Antibody edits against an Hpt domain-containing protein

This site poses a problem of mixed chemistry: its helices carry many acidic side chains alongside arginines and nonpolar patches, and burying any charge means stripping away its water. The target was an Hpt domain-containing protein from unclassified Lachnospiraceae, and the binder was an antibody Fv. Every gain, loss or lack of change reported here, like every structure, was computed rather than measured.

Target: MDLQTKMRLERLGMDVPSTLARFLDNEKMLIKFLKKFEADDNMVKLTAAIKGGDVKTAFEAAHVLKGISANLSLGNLNTLISEQTELLRKEHLTQAGKMLPEVQEAYDEAKQIISILKV

Starting Fv: VH: EVQLVESGGGLVKPGGSLKLSCAASGFDFSDSEMSWVRQTPEKRLEWVATINRRYKLKYYPDSVKGRFTISRDNAKNSLYLQMSSLRSEDTAMYYCARSIYDINIGVYFDYWGQGTSVTVSS VL: EIVLTQSPALMAASPGEKVTITCSVSLSDGYNSMFWYQQKSETSPKPWIYGTSKLASGVPVRFSGSGSGTSYSLTISSMEAEDAATYYCQQDSYRLFTFGGGTKLEIK

Numbering runs sequentially along each chain. Binder residues are marked heavy or light, and unmarked residues belong to the target.

Design 1. Heavy S30D replaced a CDR-H1 serine with no lasting target contact. Computed binding went up, making this the running best. The aspartate found no steady partner either, so contacts did not explain the gain.

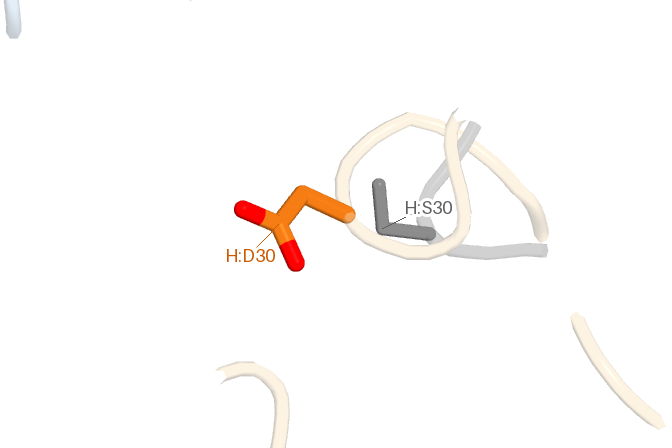
Heavy S30D, with the old side chain gray and the new orange; target residues, blue in other close-ups, are too distant to appear. In every panel, a dashed line is a polar contact in that particular model; some don't hold up in repeat predictions, and the text doesn't count them.

Design 2. Light L27S+Y31N changed a CDR-L1 leucine lying against Q4 and a tyrosine hydrogen-bonded to E109. Predicted binding was weaker, and both edits were dropped. The complex could not be placed reliably; perhaps the shorter side chains no longer reached their partners.

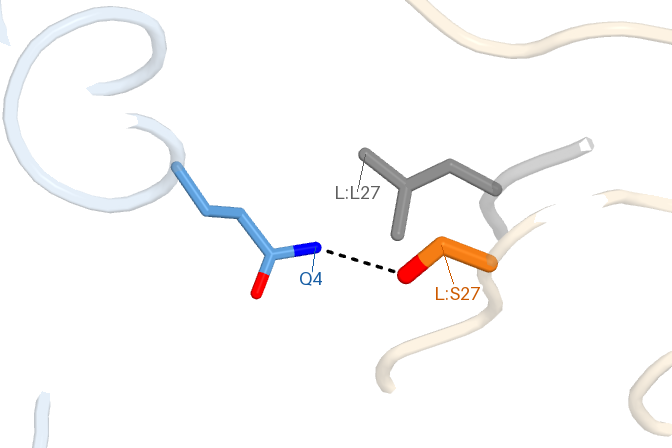
Light L27S beside target Q4.

Design 3. Heavy L57W + light S93G altered a CDR-H2 leucine nestled against N76, T79 and L80, and a CDR-L3 serine hydrogen-bonded to R11. Computed binding went down sharply, so the running best stood. No dependable pose emerged. Crowding by tryptophan or loosening of the loop by glycine could have been responsible.

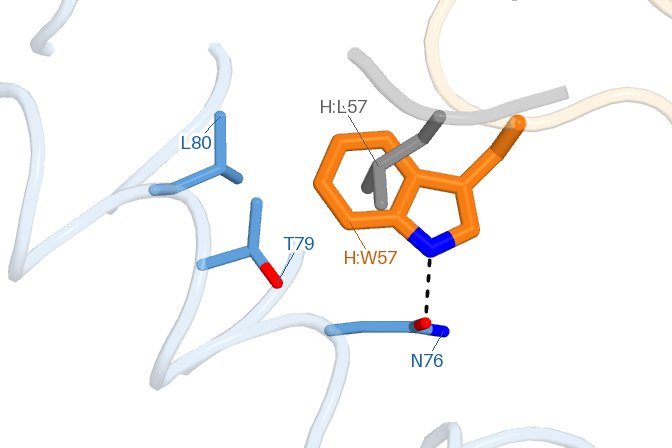
Heavy L57W with target N76, T79 and L80.

Design 4. Light D29S+S93A replaced a CDR-L1 aspartate salt-bridged to R8 and R11, and the serine bonded to R11. The pair was predicted to impair binding greatly and was discarded. The geometry was uncertain, but plausibly the arginines lost polar partners and gained little in return.

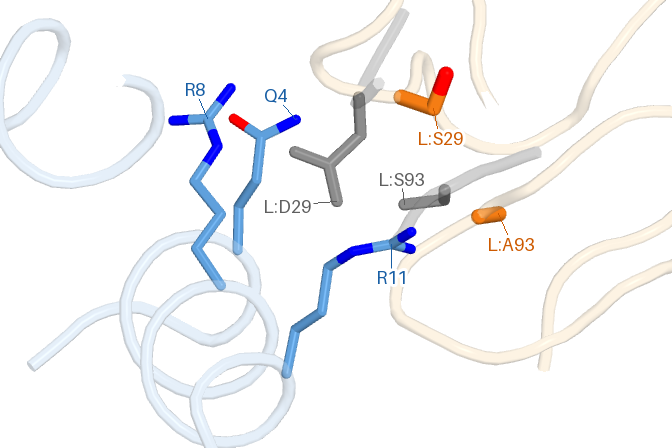
Light D29S+S93A near target Q4, R8 and R11.

Design 5. Heavy R54L + light D29W changed a CDR-H2 arginine contacting M99 and E102, and the aspartate paired with R8 and R11. Predicted binding was much stronger, and both edits were kept. The leucine preserved the arginine's packing and backbone hydrogen bond to E102. The tryptophan spread across Q4, M7, R8 and R11, with a backbone hydrogen bond to R8. Elsewhere, heavy R53 gained a salt bridge to E102, and light Y94 hydrogen bonds to R11 and Q112. Broad aromatic packing may have outweighed the lost salt bridges, though neither edit was tested alone.

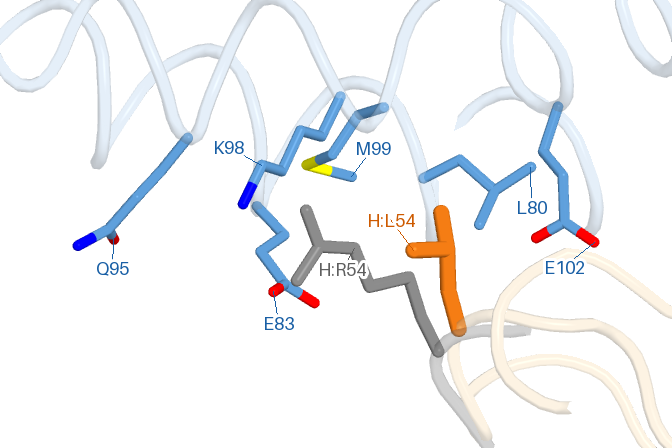
Heavy R54L among target residues including K98, M99 and E102.

Design 6. Light Y94V replaced the CDR-L3 tyrosine that lay against R11, Q112 and I113 and hydrogen-bonded to the first two. Computed binding went down steeply, and the tyrosine stayed. No trustworthy pose resulted; in these surroundings, valine probably left too much surface uncovered.

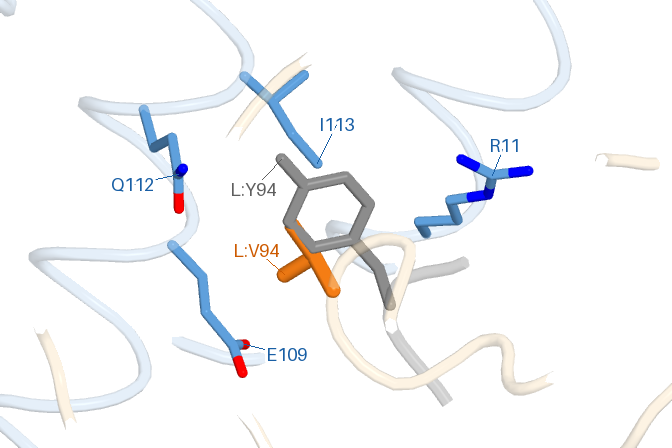
Light Y94V with target R11, E109, Q112 and I113.

Design 7. Light S93D+Y94V paired that same tyrosine edit with a change to the serine, which now only grazed R11. Predicted binding was far weaker than for the running best, which was retained. The aspartate formed a salt bridge with R8, but valine touched only R11 and I113, and light W29 lost its M7 contact and hydrogen bond to R8. The new charge pair apparently could not offset those losses.

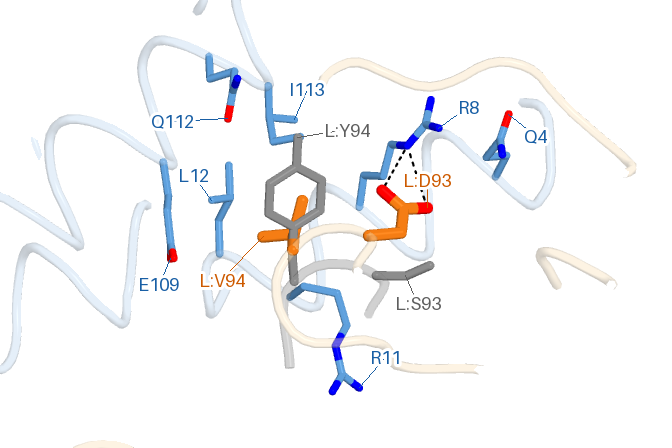
Light S93D+Y94V near target R8, R11, Q112 and I113.

Design 8. Heavy I103E changed a CDR-H3 isoleucine resting on D108 and E109, with a backbone hydrogen bond to Q112. It was predicted to impair binding severely and was dropped. The pose was unresolved, but repulsion between neighbouring carboxylates was a likely cause.

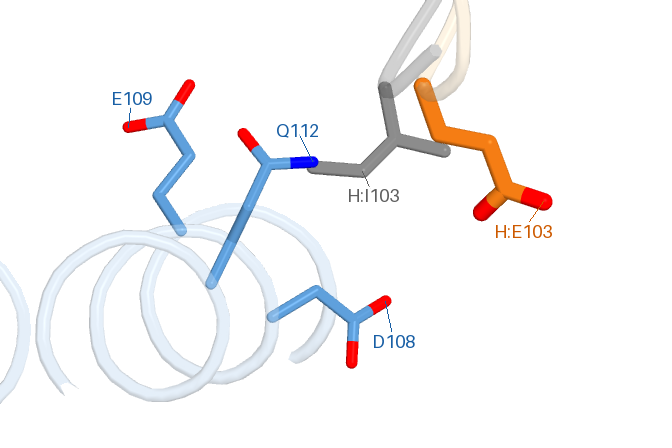
Heavy I103E, overlaid on the earlier pose, with target D108, E109 and Q112.

Design 9. Heavy R53Y+K56I+Y101K + light Y94W replaced, respectively, an arginine bridging E102 and E105, a lysine bridging E83 beside L80, a tyrosine on E105 and E109, and the tyrosine covering R11, Q112 and I113. Computed binding went down, and none was kept. Heavy K101 paired with E109 and light W94 extended to E109 and I116, while heavy Y53 lay against E102 and heavy I56 against T79 and L80. The lost CDR-H2 salt bridges may have mattered in this combination, but no single cause was isolated.

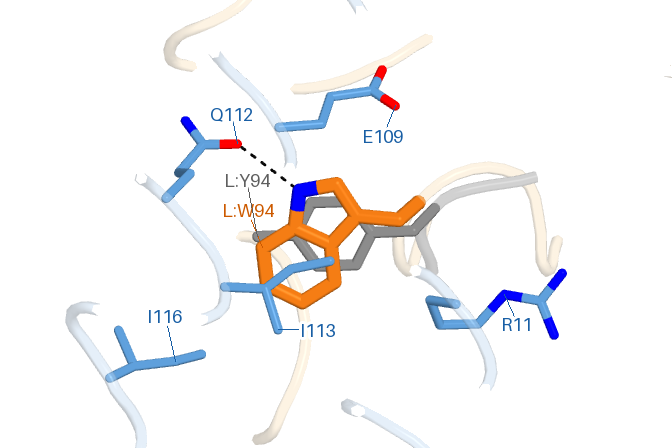
Light Y94W with target R11, E109, Q112, I113 and I116.

Design 10. Heavy E33K+K56L + light Y94V+R95K changed a CDR-H1 glutamate close to E105, the lysine paired with E83, the tyrosine over R11, Q112 and I113, and an arginine bridging E105 and E109. Predicted binding was stronger, and all four entered the running best. Heavy K33 formed salt bridges with E102 and E105, and heavy L56 leaned on L80 and E83. Light V94 touched M7 and R11, while light K95 retained the E109 bridge. Turning repulsion into attraction at heavy 33 plausibly compensated for a valine that had been costly alone.

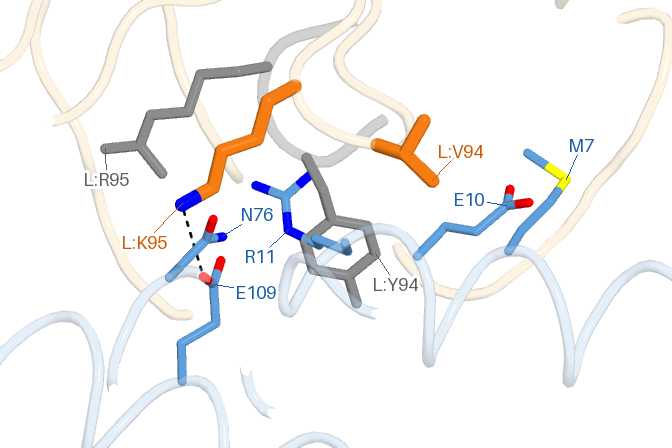
Light Y94V+R95K near target M7, R11 and E109, with the old binder overlaid on the new pose.

Design 11. Heavy L54H+L56W+N104D + light K95G altered the leucine on M99 and E102, the leucine on L80 and E83, an asparagine hydrogen-bonded to Q112, and the lysine paired with E109. Computed binding went down heavily, and the set was abandoned. There was no reliable pose, though adding an acid and removing a base probably suited this acidic surface poorly.

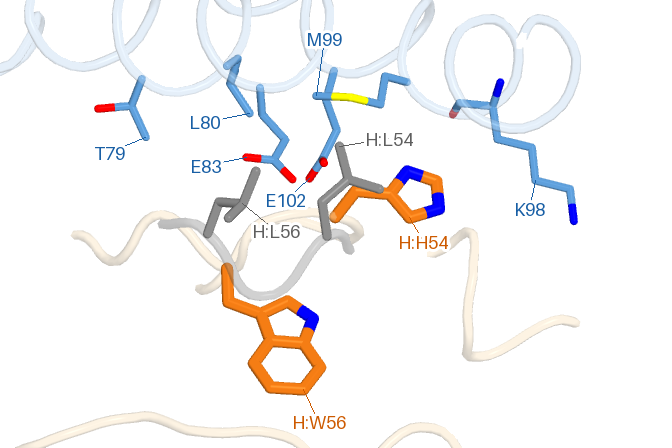
Heavy L54H+L56W with target L80, E83, M99 and E102.

Design 12. Heavy R53Q replaced the CDR-H2 arginine salt-bridged to E102 and E105. The edit was predicted to improve binding and was carried forward. Glutamine only brushed those glutamates, and heavy K33 lost its E102 bridge, while heavy L54 recovered a backbone hydrogen bond to E102. These contacts did not readily explain the gain; perhaps heavy K33 had made a second positive charge dispensable.

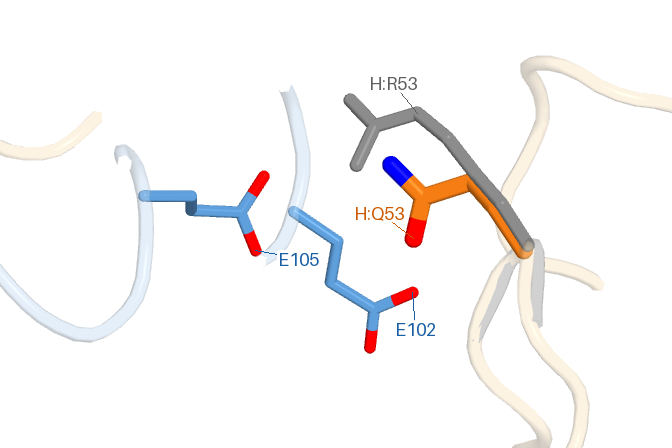
Heavy R53Q beside target E102 and E105.

Design 13. Heavy I103V + light S93D changed the isoleucine then touching D108 and Q112, and the serine with a backbone hydrogen bond to R11. Computed binding went up, giving a new running best. The pose shifted: valine stayed on D108, while aspartate kept the backbone bond and bridged both R8 and R11. Light V94 also gained contact with R8 and a backbone bond to R11. Charge pairing likely helped, although the two edits were not separated.

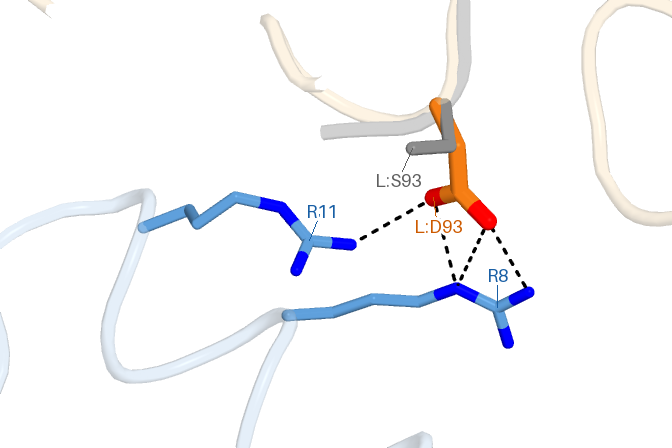
Light S93D with target R8 and R11, the old binder overlaid on the new pose.

Design 14. Heavy N52D+L56F+Y59M+Y101V replaced an asparagine hydrogen-bonded to E102, the leucine on L80 and E83, a tyrosine skimming R11 and N76, and the tyrosine contacting E105 and D108. Predicted binding was much weaker, leaving the running best unchanged. The new contacts could not be established. An aspartate facing E102 was one suspect, and lost aromatic packing at heavy 101 another.

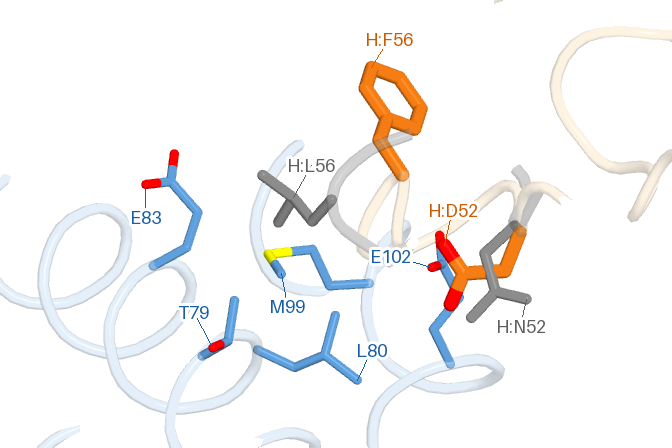
Heavy N52D+L56F, overlaid on the earlier pose, near target L80, E83, M99 and E102.

Design 15. Heavy L57Y + light L96F changed the leucine against N76, T79 and L80, and a CDR-L3 leucine against R11. Computed binding went down markedly, and neither edit survived. Phenylalanine still touched R11, but tyrosine kept only N76. Heavy N52 lost its E102 hydrogen bond, and heavy L54 traded packing against M99 and E102 for K98, suggesting that added bulk displaced CDR-H2.

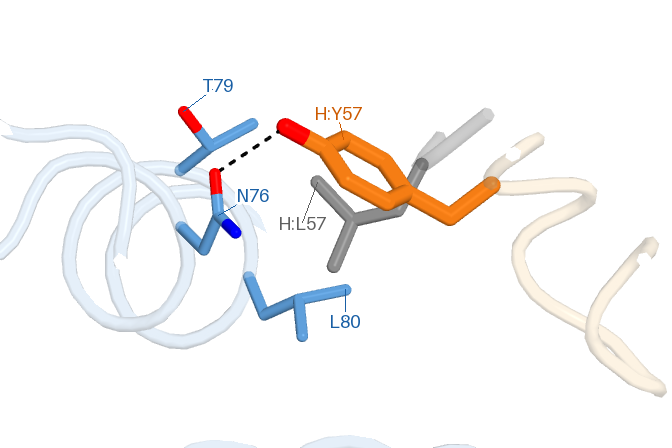
Heavy L57Y with target N76, T79 and L80.

Design 13 was the best overall, with much stronger predicted binding than the start and a confidently modelled interface. It carried heavy S30D+E33K+R53Q+R54L+K56L+I103V and light D29W+S93D+Y94V+R95K.

Final Fv: VH: EVQLVESGGGLVKPGGSLKLSCAASGFDFDDSKMSWVRQTPEKRLEWVATINQLYLLKYYPDSVKGRFTISRDNAKNSLYLQMSSLRSEDTAMYYCARSIYDVNIGVYFDYWGQGTSVTVSS VL: EIVLTQSPALMAASPGEKVTITCSVSLSWGYNSMFWYQQKSETSPKPWIYGTSKLASGVPVRFSGSGSGTSYSLTISSMEAEDAATYYCQQDDVKLFTFGGGTKLEIK

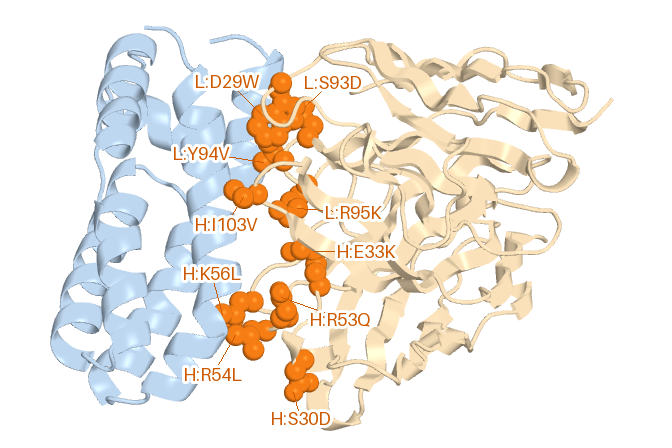
The final complex, target pale blue and binder pale orange, with side chains that differ from the start as orange spheres.

For this target, the predictions favored locally matched charges: lysines at heavy 33 for E105 and light 95 for E105 and E109, aspartate at light 93 for R8 and R11, and neutral amides at heavy 52 and 53 beside E102. They favored leucines at heavy 54, 56 and 57 across M99, L80 and their neighbours, with heavy Y101 and V103 near D108. Light L27, W29, V94 and L96 supplied packing around Q4, R8, R11 and I113.

Designs were predicted to suffer when they added acids facing the acidic stretch or aromatics at heavy 56 or 57, though most of that evidence came from combined edits. Valine at light 94 was costly alone and appeared in favored designs only alongside other changes, so the predictions argued against copying it in isolation.